The binder, a nanobody, covered a patch of its target made of helix faces and the loops beside them: a greasy groove with an aromatic floor, flanked by acidic residues on one side and basic ones on another. The target was a DUF2384 domain-containing protein from an unclassified Rhodanobacter, and the sequence shown may be only one domain of it.

Target sequence: MGSSIESRRDEAIPSLPADERQAVFRAALRIERDPREATGWYLHTRIAELDDLTAAQLVACGRAAEVMRFLEAVCSGARD

Starting binder: QVQLVETGGGLVQAGGSLRLSCAASGRTGRVLVYAWFRQAPGTEREFVALIKWYGSTYYADSVKGRFVISRDNDKNMAYLQMNSLKSEDTAIYYCGAIVSASPGGKGSPSDYDYWGQGTQVTVSS

Predicted structure:
């Protein structure tokens, strides 16, 4: 009667793209305060530093963190 | 503390081309907006073109199709390619920069944080 430490496999919890989309959009709004311009950027502007993909494409591919780091660099670049 | 230096001005014949450059230094980050304005004697400084940090561009109607603004992130440079120049393009051209918060619409000189000293463009007939 030994206790066993059963290592539970971490259940893969899928990212919620709507939450990641909202986070990216809020970050873009800190830089581009016009929501229409920020939406246009999110959906249509290719990011050369990130494989020439749009923010929307990157979020859909599970790469939202890279978009957030890019936007942080843009914000910090205004202060970096 | 951003310094802007314009180059590339000069005398050119009507129909000719010039390329203006604006070098930004002092900050290690990305300028949020570069813009070109111009001022002829007896006029107010007028908007010519701008380019935002993500590459979106806007042009005054008087230069659309003739002028192209661009930027080089690695070099902290902005450029204005001016083609099909006309005598009415004669002016001092100023580079402006916005380095802090980025509200919409940047058509007024008062919206800009920093300016260069200007470069003269003269278009002869």
């Amino acid at each position: 009667m030994g206790s066993s430490i059963e290592s539970r496999r971490d259940e893969a919890i899928p990212s919620l793209p709507a939450d990641e989309r909202q986070a990216v959009f809020r970050a873009a709004l800190r830089i581009e305060r016009d929501p229409r311009e920020a939406t246009g950027w999110y959906l249509h502007t290719r990011i050369a530093e990130l494989d020439d993909l749009t923010a929307a494409q990157l979020v859909a591919c599970g790469r939202a963190a890279e978009v957030m780091r890019f936007l942080e660099a843009v914000c910090s670049g205004a202060r970096d | 503390q951003v310094q802007l230096v314009e180059t590339g001005g000069g005398l050119v014949q009507a129909g000719g081309s010039l390329r203006l450059s604006c070098a930004a230094s002092g900050r290690t980050g990305r300028v949020l907006v570069y813009a070109w304005f111009r001022q002829a004697p007896g006029t107010e400084r007028e908007f010519v073109a701008l380019i935002k940090w993500y590459g979106s561009t806007y042009y005054a109607d008087s230069v659309k199709g003739r002028f192209v603004i661009s930027r080089d992130n690695d070099k902290n440079m902005a450029y204005l390619q001016m083609n099909s120049l006309k005598s009415e393009d004669t002016a001092i051209y100023y580079c402006g920069a916005i380095v802090s918060a980025s509200p919409g619409g940047k058509g007024s000189p008062s919206d800009y944080d920093y300016w260069g000293q200007g470069t003269q463009v003269t278009v002869s007939s």

Both chains are numbered sequentially as shown. Every structure and outcome below was computed, by predicting the complex and judging its interface; nothing was measured.

In the starting model, binder W53 (CDR2) filled the groove formed by target I31, W41, F70, L71 and V74. Beside it, binder K52 formed salt bridges with target E32 and E37, Y54 hydrogen-bonded to the same two acids and lay against W41, and Y58 hydrogen-bonded to E37. From CDR1, binder R30 paired with target E49, L32 touched I31 and A78, and R27 sat against R79, a residue of like charge. Each candidate below was compared with the incumbent, the best design so far.

The first candidate carried G29S/W53L. Binding of this binder to the target, given both substitutions, was predicted to drop. G29, in CDR1, had only grazed target G77 and D80, whereas W53 filled the groove. The variant could not be placed reliably, so its new contacts are unknown. Leucine is smaller than tryptophan and has no aromatic ring, which may have left the groove underfilled, but the pair does not show which substitution did the harm.

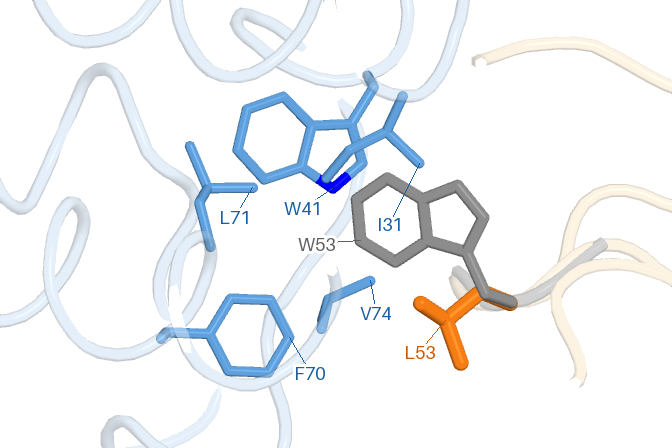
W53L in close-up, laid onto the earlier design's pose, with the old side chain gray, the new one orange and target residues I31, W41, F70, L71 and V74 blue. Only one of the repeated predictions is pictured each time, with dashes for its possible hydrogen bonds; some don't hold up in repeat predictions, and the text doesn't count them.

Next came G29D alone. The predicted outcome for engagement of the target was a loss. The glycine had made only slight contact with target G77 and D80, and the model gave no dependable position for its replacement. One possible reason is that aspartate brought a negative charge close to D80, itself acidic.

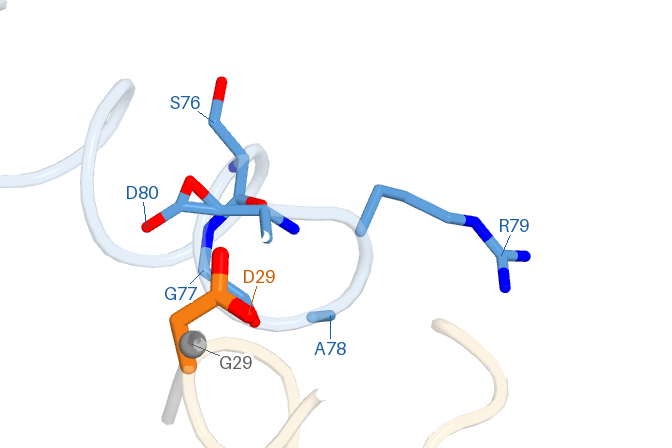
G29D in close-up, laid onto the earlier design's pose, with target S76, G77, A78, R79 and D80.

G29S was then tried by itself. Its likely effect, by prediction, was weaker binding. Serine is small and uncharged, so charge cannot be the whole story at this position. Glycine is the only residue without a side chain, and perhaps any addition here was unwelcome; with the pose unresolved, the contacts could not confirm it.

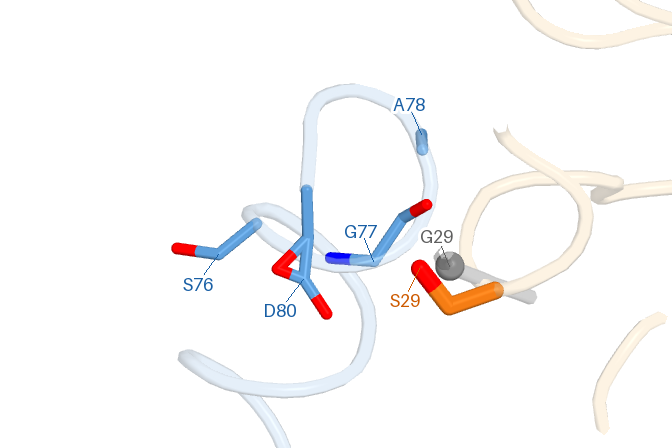
G29S in close-up, laid onto the earlier design's pose, with target S76, G77, A78 and D80.

W53F put a smaller aromatic ring in the groove. With this substitution made, binding would probably be compromised, according to the model. Tryptophan had touched all five groove residues, I31, W41, F70, L71 and V74; the position of phenylalanine could not be settled. Since this was a single substitution, the loss belongs to it, and the likeliest reason is size: phenylalanine is aromatic too, but fills less space.

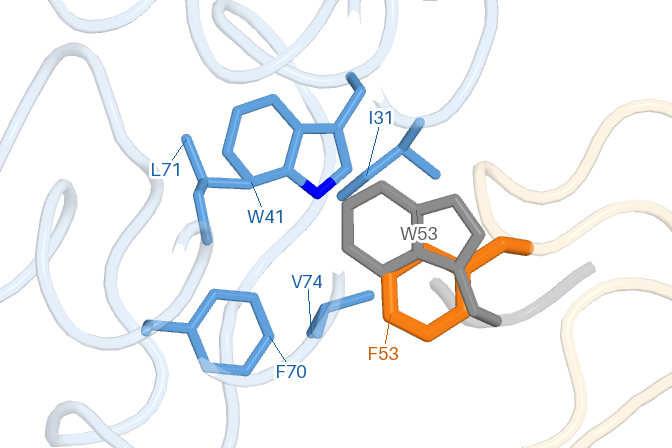
W53F in close-up, with target I31, W41, F70, L71 and V74.

Here K52Y/Y54L/G104D was examined. Binding to the target was predicted to be diminished by the set. K52 had held salt bridges to target E32 and E37, which an uncharged tyrosine cannot form. Y54 had hydrogen-bonded to those same acids, which leucine's side chain cannot do. G104, in CDR3, had no lasting contact. Losing the positive charge beside two acids is a plausible cause, though the three changes cannot be separated.

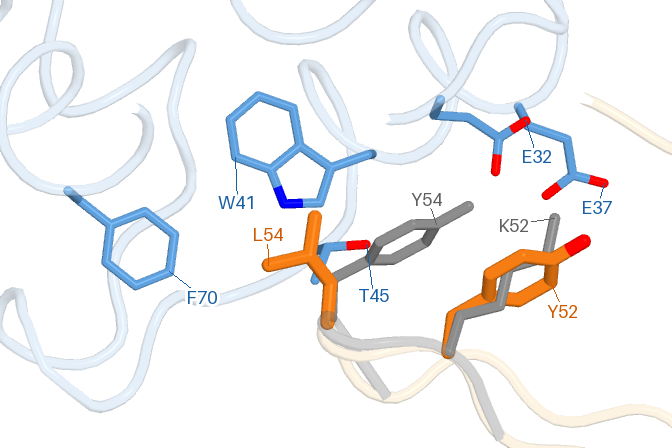
Y54L and K52Y in close-up, laid onto the earlier design's pose, with target E32, E37, W41, T45 and F70.

The following candidate was R27N/W53L/S102D. Binding to the target, given these substitutions, was expected to drop. R27 had rested on target R79, W53 had filled the groove, and S102 in CDR3 had only brushed R33. No trustworthy arrangement emerged for the variant. The smaller leucine in the groove may have contributed, but the grouping leaves the blame open.

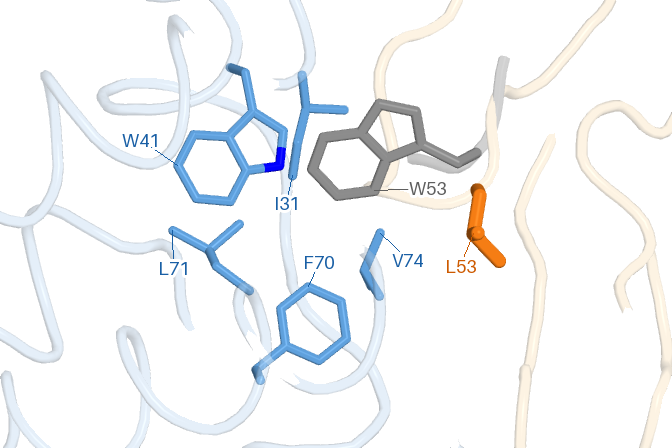
W53L in close-up, with target I31, W41, F70, L71 and V74.

S102A removed a single hydroxyl from CDR3. The computed outcome for engagement of the target was an improvement, and A102 was carried forward. Where the serine had lightly met target R33, the alanine's backbone hydrogen-bonded with the backbones of I31 and R33, and the residue lay against E32. Nearby, binder G105 gained a backbone hydrogen bond to E37, while Y54 lost its hydrogen bond to E32. A small, plain side chain may have let the loop sit closer.

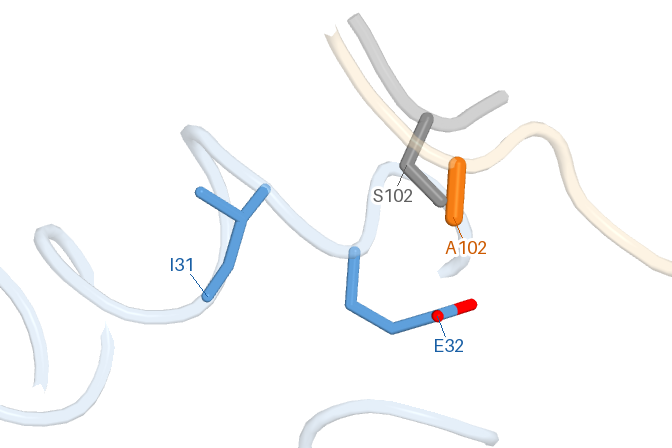
S102A in close-up, with target I31 and E32.

L32I/Y58N/Y114H came next. The likely effect, as modelled, was stronger binding, and all three substitutions joined the incumbent. I32 still touched target I31, as the leucine had. N58 lost the tyrosine's contact with E37, and position 114 had no lasting contact before or after. Binder A101 newly met I31. These contacts do not clearly explain the gain, nor which substitution earned it.

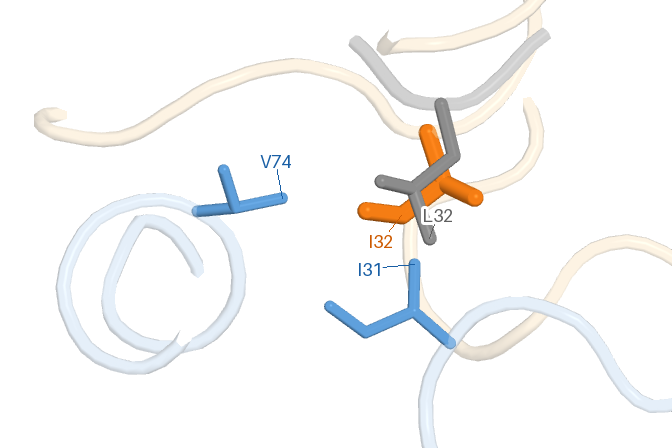
L32I in close-up, with target I31 and V74.

R30S changed one residue of CDR1. If it were made, binding would probably be badly compromised, the model indicated. R30 had formed a salt bridge with target E49 and lain along F70 and V74. Serine is short and uncharged, so it could replace neither the charge nor the reach, a likely reason for so large a loss. Its own pose stayed unresolved.

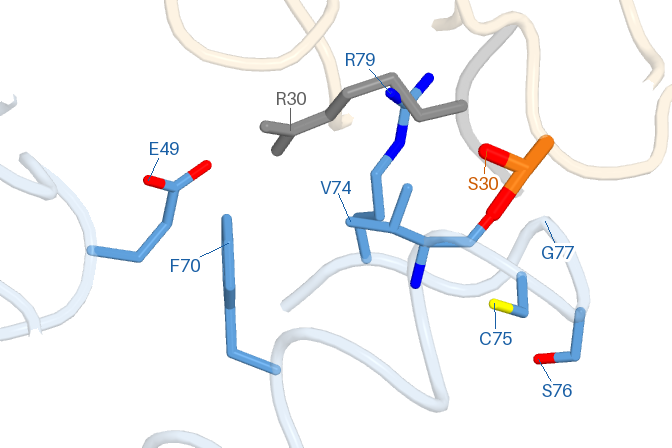
R30S in close-up, with target E49, F70, V74, C75, S76, G77 and R79.

Here G29S was examined again, now on the improved incumbent. Binding was predicted to be greatly diminished by it. The glycine now lightly touched target A73 and G77, and the serine could not be placed with confidence. The result agreed with the earlier one, and the same intolerance of a side chain is a reasonable guess.

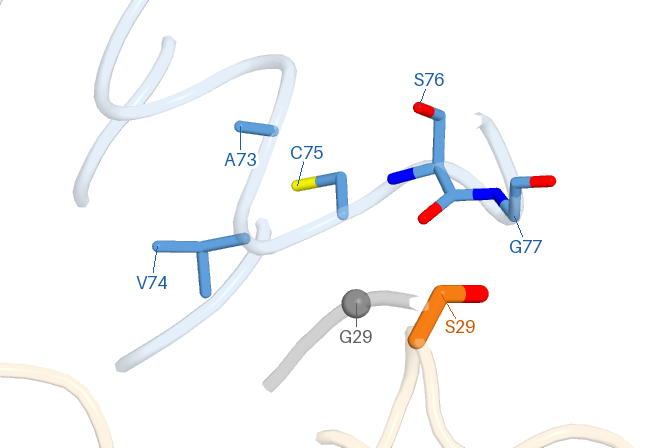
G29S in close-up on the updated design, with target A73, V74, C75, S76 and G77.

S100Y/A101R/A102Y rebuilt a stretch of CDR3. Binding of this binder to the target, given the set, was predicted to drop steeply. S100 had slightly touched target R30; A101 had nestled against I31 and R33; A102 had held its backbone hydrogen bonds with I31 and R33. Three larger side chains, one of them a positive charge close to target R30 and R33, probably disturbed this close fit, though their shares are unknown.

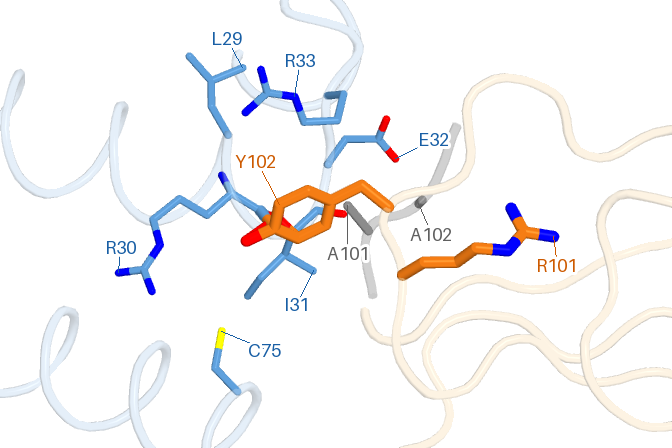
A102Y and A101R in close-up, with target L29, R30, I31, E32, R33 and C75.

The next candidate was I32Y/Y54L/G105T. The predicted outcome for engagement was a severe loss. I32 had touched target I31, Y54 had lain against W41 and T45, and G105 had offered its backbone hydrogen bond to E37. Leucine at 54 gave up an aromatic ring facing an aromatic partner, which may have mattered, but no reliable pose was available to test this.

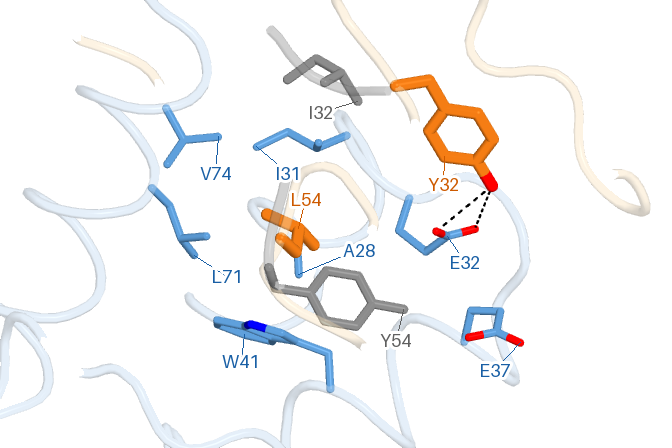
Y54L and I32Y in close-up, with target A28, I31, E32, E37, W41, L71 and V74.

I32L/A101E followed. The likely effect, by computation, was much weaker binding. This was despite an apparent gain: E101 formed salt bridges with target R30 and R33, and L32 kept its contact with I31. But the binder's pose shifted, and A102 lost its backbone hydrogen bonds with I31 and R33. The new charge pairs probably did not repay that disruption.

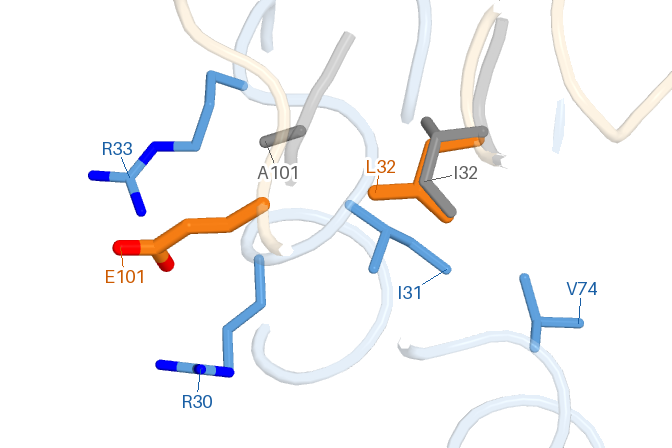
A101E and I32L in close-up, with target R30, I31, R33 and V74.

R27V/S100D altered CDR1 and CDR3 together. If both were made, binding would probably be greatly improved, in the model's view, and both became part of the incumbent. R27 had lain against target G77; V27 made only light contact with S76, G77 and R79. D100, like the serine before it, grazed R30, now also touching I31. Removing a positive charge near R79 and adding a negative one near R30 may both have eased the electrostatics, but the contacts changed little and the credit cannot be divided.

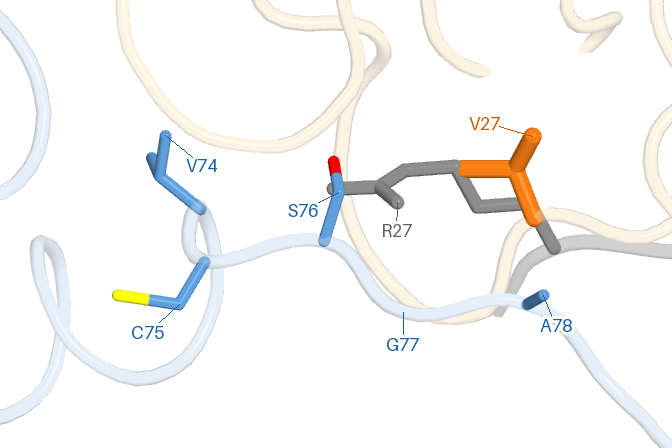
R27V in close-up, with target V74, C75, S76, G77 and A78.

Here K52N/A101I/A102V was examined. Binding was predicted to be greatly diminished by it. N52 only skimmed target E32 and E37, without the lysine's salt bridges. I101 met R30 and R33 but no longer I31, and V102 kept its backbone bond with I31 while losing the one with R33. Y54 gained a hydrogen bond to the backbone of E37, but G105 lost its own to that residue. The missing positive charge at 52 is one likely contributor.

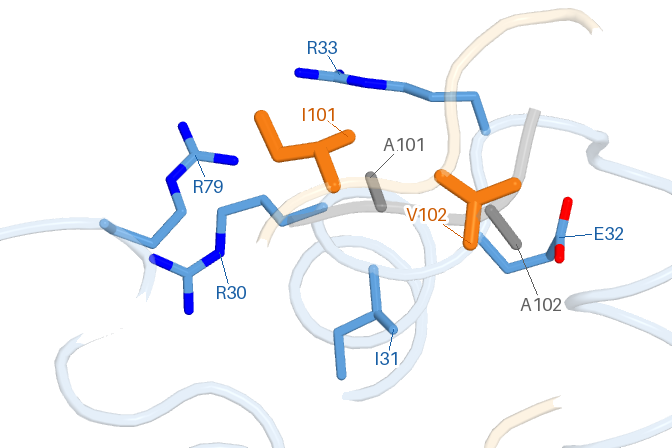
A102V and A101I in close-up, with target R30, I31, E32, R33 and R79.

T28D/W53Y was then tried. Binding to the target, given this pair, was predicted to drop sharply. T28 had hydrogen-bonded with G77 through both backbone and side chain, and W53 had still filled the groove. Neither replacement could be placed reliably. Tyrosine is smaller and more polar than tryptophan, a plausible handicap in a greasy groove, though T28D may share the blame.

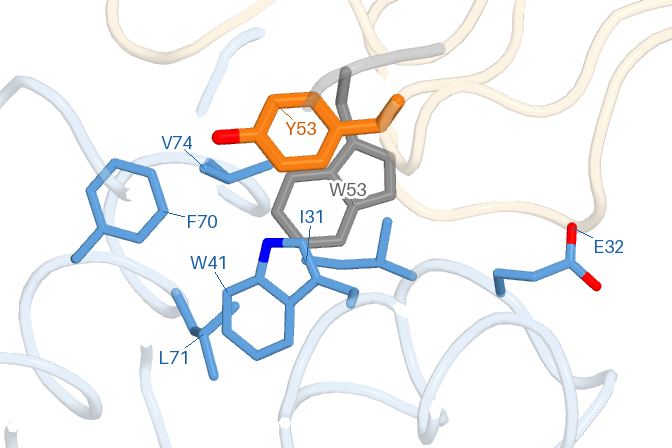
W53Y in close-up, with target I31, E32, W41, F70, L71 and V74.

The overall best was therefore the incumbent carrying R27V, L32I, Y58N, S100D, S102A and Y114H, predicted to bind far better than the starting design.

Final binder: QVQLVETGGGLVQAGGSLRLSCAASGVTGRVIVYAWFRQAPGTEREFVALIKWYGSTNYADSVKGRFVISRDNDKNMAYLQMNSLKSEDTAIYYCGAIVDAAPGGKGSPSDYDHWGQGTQVTVSS

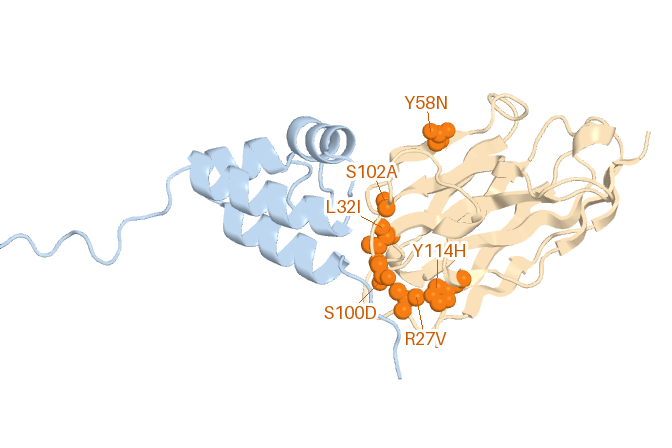
The whole final complex, target pale blue and binder pale orange, with the side chains that differ from the start shown as orange spheres.

What the predictions favor for this target is a large aromatic plug with charges set around it. Position 53 wants tryptophan to fill the groove of I31, W41, F70, L71 and V74: phenylalanine alone was worse, and leucine and tyrosine fared no better in mixed sets. Position 30 wants arginine, to pair with E49 and cover F70 and V74. Position 52 appears to want lysine facing E32 and E37, since both sets that removed it lost ground. Position 54 probably suits tyrosine against W41, though leucine was only tried in company.

Position 29 is best left as glycine; serine and aspartate each failed alone. In CDR3, alanine at 102 helped by itself, and its neighbor at 101 also seems best kept as alanine, because every set that enlarged either residue did worse. Near R79 and R30, shedding positive charge at 27 and adding negative charge at 100 looked favorable as a pair. Avoid trading a close backbone fit for a new salt bridge, and avoid shrinking the tryptophan. Whether any of these designs truly binds remains unknown.